The binder covers a largely helical patch on its target, a stress-response A/B barrel domain-containing protein. The patch runs from a proline-containing loop along a helix where glutamates surround small and nonpolar side chains. All structures and binding effects described here are computed, not measured.

Target: MITHMLVFRFRDDLPPGAAESVLAELETFPSRYPAMRNWRSGVNVSTRDTSMTHGFVVEFPTEQDLLDYLHSDSHERFVRERWRPVIERQAIVSLPTAGDAQPIERGHR

Starting binder: NEESEEEFLARVRRILAQAPALFRAKLEEALNAGKTLKEARADFRAALEAIGLAALSPRFFRIFMRGFERRFRREKRRRGMPADDDDR

Predicted complex (target, then binder):
């Protein structure tokens, strides 16, 4: 299991509606990419660090599933044509949760 | 009314492609007419309903409505327009 996370902010000079169009397209990703699990997205409500305004988190069953998504033609086209023109800053973190993690048991599940 | 996943995503994309121009048009109209935030929101909501975006997804609807409110307030401040109670 890989947890893939982005935090980002839009450029300040975008036309009205441009950022919202990209955000809405991003919300179609769980329907477009069947390997995605537990998609969550939203606006950053932190008062401690406001440098990033939005984020999403999603899981992939394997690292290969993440790589197949990242290198897919549809994803590369989206990044080139829709994402890069609107994003001012981002940070990307992908965390392996199945390889090195030792479970901390909370009780029976 | 059976619709494939591919057909659904194409319809979503078509509707979303209309939204930025609609957003800009309704924003400019509201600012030029001196509308309150409440009036401007109502008009934009009706426009999003008319193109089918609101029925398509509550998430898309919230994204556009929140963005519209934020931009309306920002543009009023940038233009030096007086705030009203609905803007707070």
């Amino acid at each position: 299991m890989i947890t893939h996370m982005l935090v980002f902010r839009f450029r300040d000079d975008l036309p009205p509606g441009a950022a919202e169009s990209v955000l809405a397209e991003l919300e179609t990703f769980p329907s477009r990419y069947p390997a995605m699990r537990n998609w969550r997205s939203g606006v950053n409500v932190s008062t401690r660090d406001t440098s990033m305004t939005h984020g999403f988190v999603v899981e992939f069953p394997t690292e290969q599933d993440l790589l197949d998504y990242l290198h897919s033609d549809s994803h590369e086209r989206f990044v080139r044509e829709r994402w890069r023109p609107v994003i001012e800053r981002q940070a990307i973190v992908s965390l392996p949760t199945a390889g090195d993690a030792q479970p901390i048991e909370r009780g029976h599940r | 009314n059976e619709e494939s996943e591919e057909e659904f995503l194409a319809r979503v994309r078509r509707i979303l492609a209309q939204a930025p121009a609609l957003f800009r048009a309704k924003l400019e109209e509201a600012l030029n007419a001196g509308k309150t935030l409440k009036e401007a929101r109502a008009d934009f909501r009706a426009a999003l309903e008319a193109i089918g975006l609101a029925a398509l997804s509550p998430r898309f609807f919230r994204i556009f409505m929140r963005g519209f409110e934020r931009r309306f307030r920002r543009e009023k401040r940038r233009r030096g327009m007086p705030a009203d109670d609905d803007d707070r």

From the binder's first helix, L9 rests against target R32, L16 against target A24, and F23 and L27 against the loop at target P16. From its third helix, F60, I63 and F64 cover the target helix between E20 and T28, flanked by binder R59 and R71. Each mutant is made from the current lead, the best design so far, beginning with this one.

## Mutant 1

Problem: What happens when the binder takes R13→M/R59→K/R71→L?

Solution: The calculation strongly disfavors it and finds no reliable binding position. In the current lead, R59 forms a salt bridge with target E27 and a hydrogen bond with target S41, while R71 hydrogen-bonds to the backbone of target L14. Disturbing these may outweigh any relief of repulsion between binder R13 and target R32.

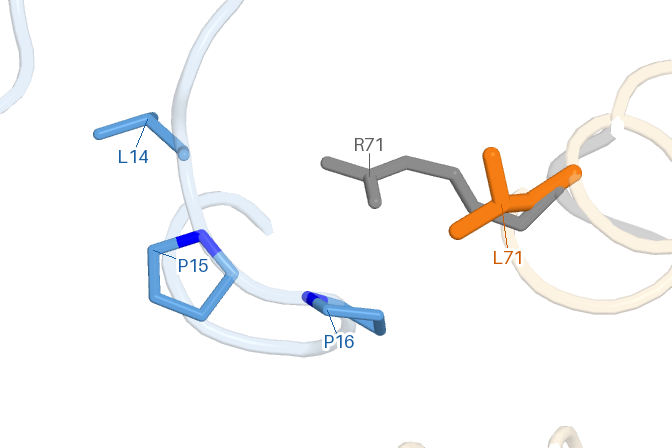
R71→L is overlaid on the lead's pose near target L14, P15 and P16, with the old side chain gray, the new one orange and target residues blue. The close-ups each come from a single predicted structure, whose polar contacts are dashed; a bond that most other predictions lack is treated as absent in the text.

## Mutant 2

Problem: How does R24→L/G67→R/R71→Y fare?

Solution: Predicted affinity is much lower, and the binder's placement becomes uncertain. Binder G67 lies just within reach of target E20, so arginine might crowd that spot despite its complementary charge. The other mutations both border target P16 and could also contribute.

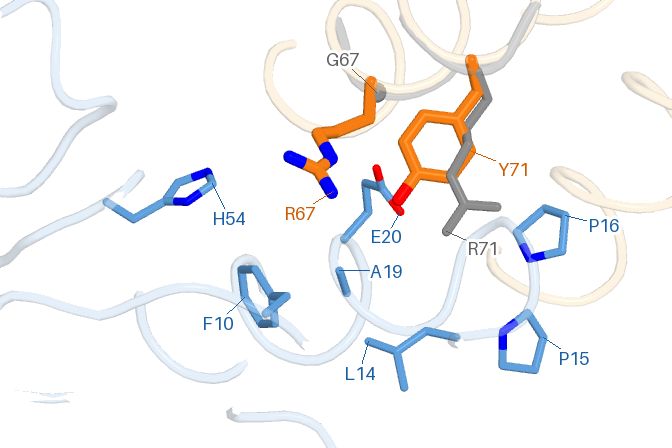
R71→Y and G67→R are overlaid on the lead's pose near target L14, P16 and E20.

## Mutant 3

Problem: What follows from R13→D/R24→F/R59→L?

Solution: It is computed to be very unfavorable, with no dependable complex. Aspartate could in principle suit target R32, but leucine cannot keep binder R59's salt bridge to target E27. That loss is one possible cause.

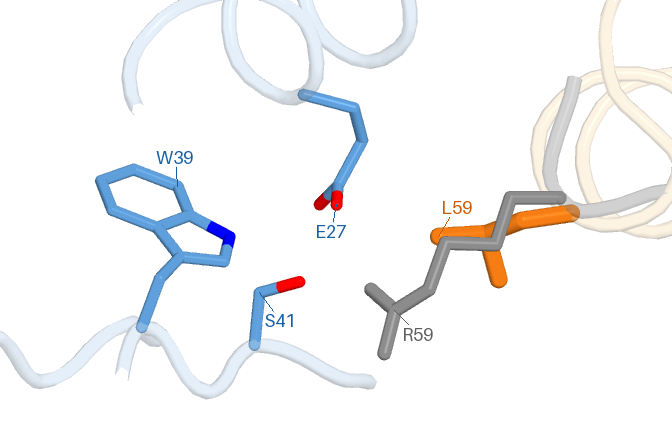
R59→L is overlaid on the lead's pose beside target E27, W39 and S41.

## Mutant 4

Problem: What does R71→H do alone?

Solution: Predicted affinity is about the same, and the current lead stays. Histidine still lies against target P16 and trades the hydrogen bond to target L14 for one to target E20. The exchange appears to be even.

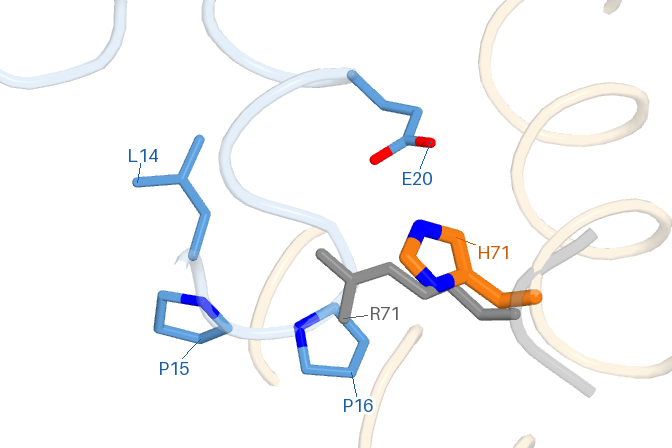
R71→H is shown with target L14, P15, P16 and E20.

## Mutant 5

Problem: How does the binder respond to F23→A?

Solution: The mutation is computed to be unfavorable. Phenylalanine spans target P16, G17 and E20, whereas alanine reaches only P16. Glycine leaves its backbone exposed, and a broad ring probably covers that surface better than a methyl group.

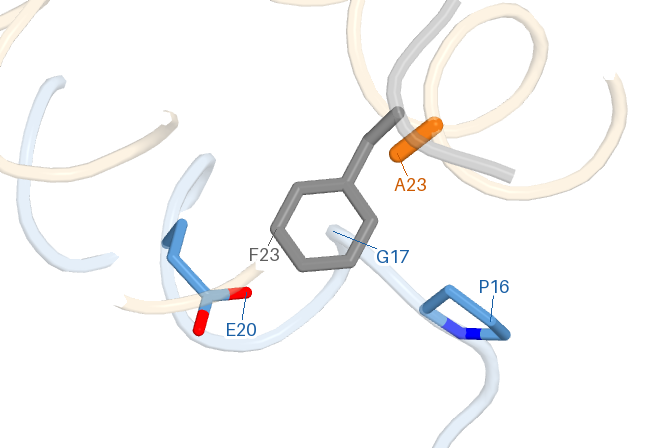
F23→A is shown facing target P16, G17 and E20.

## Mutant 6

Problem: Where does R24→L/R71→F/R74→K rank?

Solution: Its predicted affinity is lower than the current lead's. Binder L24 and F71 both rest on target P16, but the hydrogen bond to target L14 and a glancing contact with target D12 disappear. New contacts from binder L16 to target S21 and E25, and from binder P20 to target S21, apparently do not compensate.

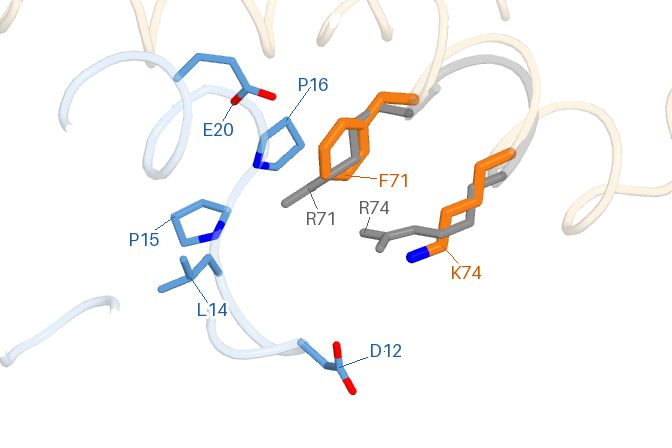
R71→F and R74→K appear with target D12, L14, P16 and E20.

## Mutant 7

Problem: What is the effect of E5→S/L16→W/R74→H?

Solution: It is heavily disfavored by the calculation, which cannot place the binder with confidence. Binder E5 and R74 only graze the target, while L16 sits against target A24. Tryptophan may be too bulky there, though it is not tested alone.

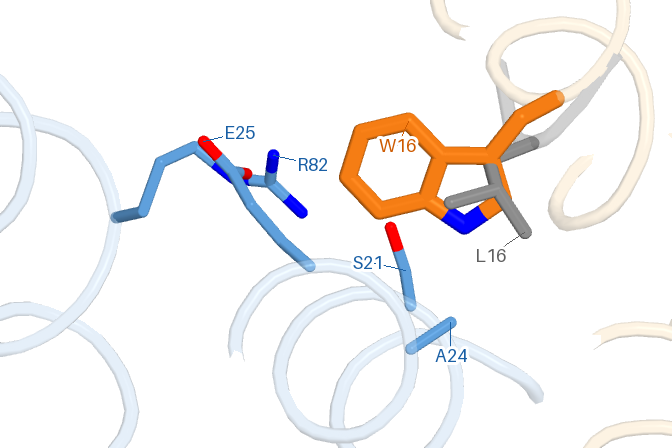
L16→W appears among target S21, A24, E25 and R82.

## Mutant 8

Problem: Which way does E5→R/R13→K/R74→V move the prediction?

Solution: Predicted affinity is lower. Binder R5 settles against target S31 and hydrogen-bonds to its backbone, while K13 and V74 make no lasting contact. Gaining a bond and losing a like-charge encounter with target R32 both look helpful, so the contacts do not explain the result.

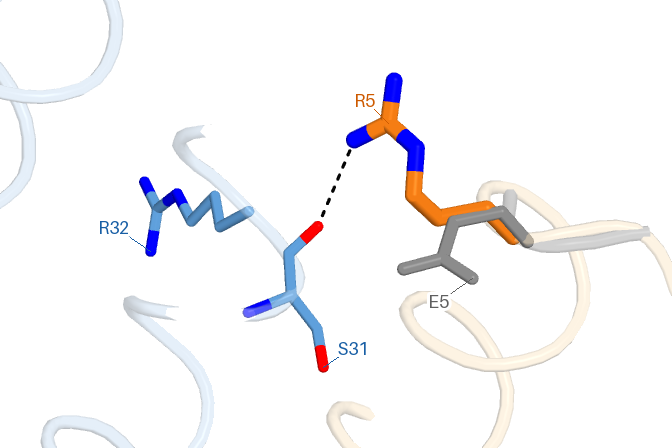
E5→R is drawn beside target S31 and R32.

## Mutant 9

Problem: How does E5→R/R13→A/R71→I compare with the current lead?

Solution: It is computed to be far less favorable, and no trustworthy binding arrangement emerges. Isoleucine's side chain cannot reproduce binder R71's hydrogen bond to target L14, which may matter, but its effect cannot be separated from the others.

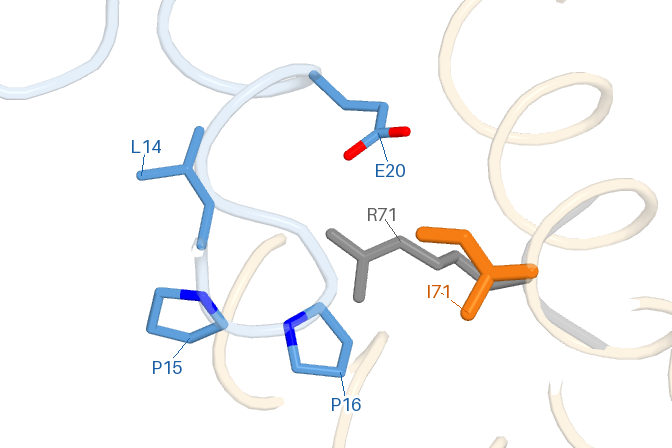
R71→I is overlaid on the lead's pose near target L14, P15, P16 and E20.

## Mutant 10

Problem: What comes of L16→F/R24→E/R71→F?

Solution: The calculation strongly disfavors it, leaving the docking uncertain. As in mutant 7, a ring replaces the leucine that meets target A24, so crowding is plausible. The mutations beside target P16, including a charge reversal, offer other explanations.

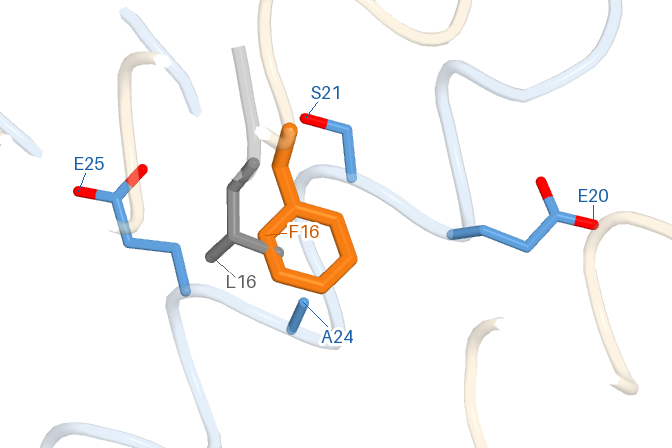
L16→F is drawn with target E20, S21, A24 and E25.

## Mutant 11

Problem: What does the calculation make of L27→F/I63→V/R71→Y?

Solution: Predicted affinity is far lower, with no well-defined complex. Two aromatic rings arrive at positions that meet target P16, while valine shortens the side chain lying on target E20 and L23. The design may be overfilled at the loop and underfilled at the helix.

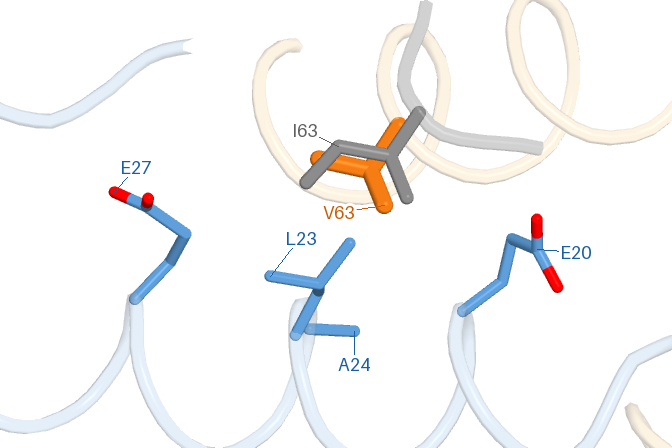
I63→V is shown opposite target E20, L23, A24 and E27.

## Mutant 12

Problem: How does F60→M fare?

Solution: It is computed to be highly favorable and becomes the current lead. Phenylalanine contacts target A24, E27 and T28, and methionine keeps only A24 and E27, so added contacts do not explain the gain. A slimmer, flexible nonpolar side chain may let the helices fit together more easily.

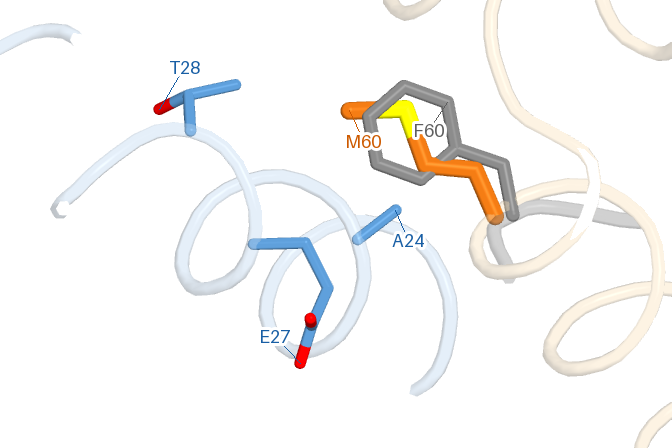
F60→M is shown with target A24, E27 and T28.

## Mutant 13

Problem: With M60 in place, what does F8→Y/P20→A/R66→E do?

Solution: Predicted affinity is higher, and all three mutations join the current lead. Binder Y8 meets target T28, where F8 had no stable contact. Binder A20 sits on target G17, which proline only brushed, and position 66 still has no steady partner.

Elsewhere, binder E5 gains a salt bridge to target R32, and binder R13 lies against target E25 and pairs with target E81, while M60 loses touch with target E27. Removing a proline may regularize the first helix, but no single mutation can be credited.

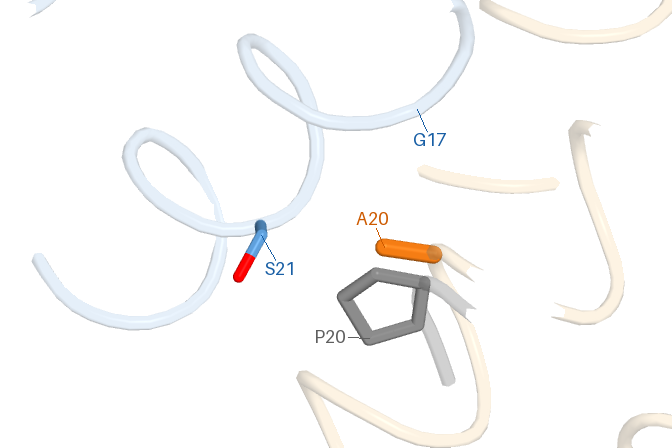
P20→A appears beside target G17 and S21.

## Mutant 14

Problem: What happens with R41→Q/R71→H/P82→A?

Solution: The set is computed to be roughly neutral and is not kept. Binder positions 41 and 82 make no persistent target contact before or after. R71 now only rests on target P16. Histidine keeps that contact and adds a hydrogen bond to target E20, with little net effect, as in mutant 4.

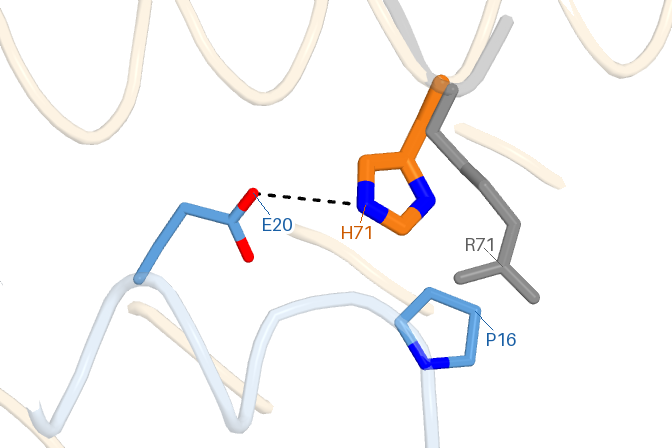
R71→H is drawn with target P16 and E20.

## Mutant 15

Problem: What is the effect of R24→F by itself?

Solution: It is strongly disfavored by the calculation, and the binder no longer docks reliably. In the current lead, R24 lies against target P16. Aromatic rings often suit proline, but this site may need a narrower or more flexible side chain. The same mutation could have contributed to mutant 3's result.

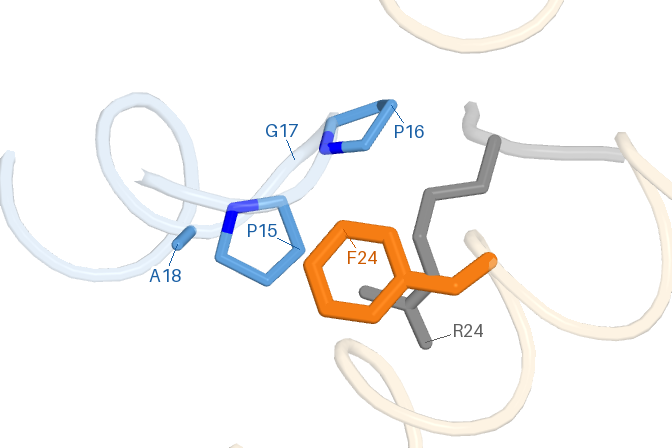
R24→F is shown near target P15, P16, G17 and A18.

## Mutant 16

Problem: How does I63→N compare with the current lead?

Solution: Predicted affinity is lower. Isoleucine presses against target E20, L23 and E27, whereas asparagine only skims these and target A24. A polar amide is probably a poorer match for leucine and the nonpolar stems of the glutamates.

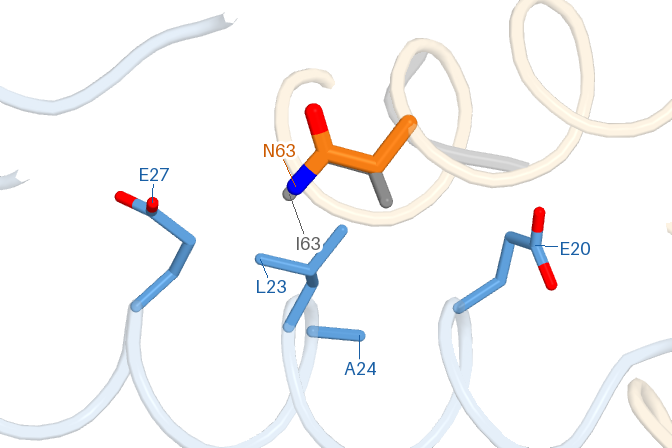
I63→N appears with target E20, L23, A24 and E27.

## What this target wants

The best design is mutant 13, which carries F8→Y/P20→A/F60→M/R66→E and has much higher predicted affinity than the start.

Final binder: NEESEEEYLARVRRILAQAAALFRAKLEEALNAGKTLKEARADFRAALEAIGLAALSPRMFRIFMEGFERRFRREKRRRGMPADDDDR

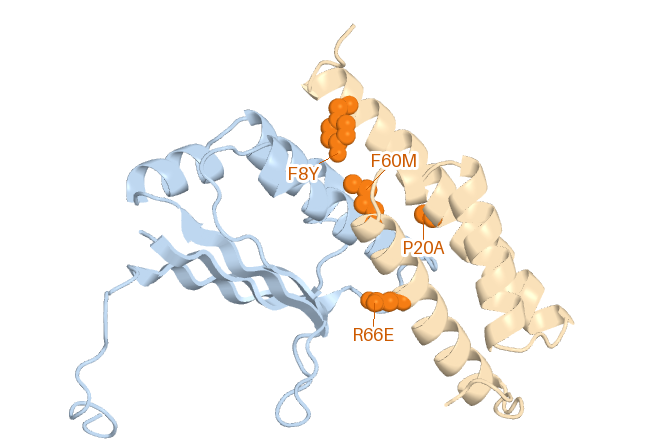
The final complex shows the target in pale blue and the binder in pale orange, with side chains that differ from the start as orange spheres.

The predictions favor closely fitted nonpolar side chains along the target helix. The clearest evidence is for flexible methionine at binder position 60, over target A24, and isoleucine at 63, over target L23. Binder L9, L16 and F64 extend this surface. At the target's P16 and G17 loop, the favored design has a broad ring at binder position 23, alongside A20, R24 and L27. Arginine and histidine serve about equally at binder position 71.

Around this core, the favored design pairs binder E5 with target R32, binder R13 with target E25 and E81, and binder R59 with target E27, and it sets Y8 on target T28. None of these contacts is tested in isolation.

The predictions argue against alanine at binder position 23, phenylalanine at 24 or 60, and asparagine at 63. Rings at 16, replacements for R59, and aliphatic residues, phenylalanine or tyrosine at 71 also merit caution, although they appear only alongside other mutations.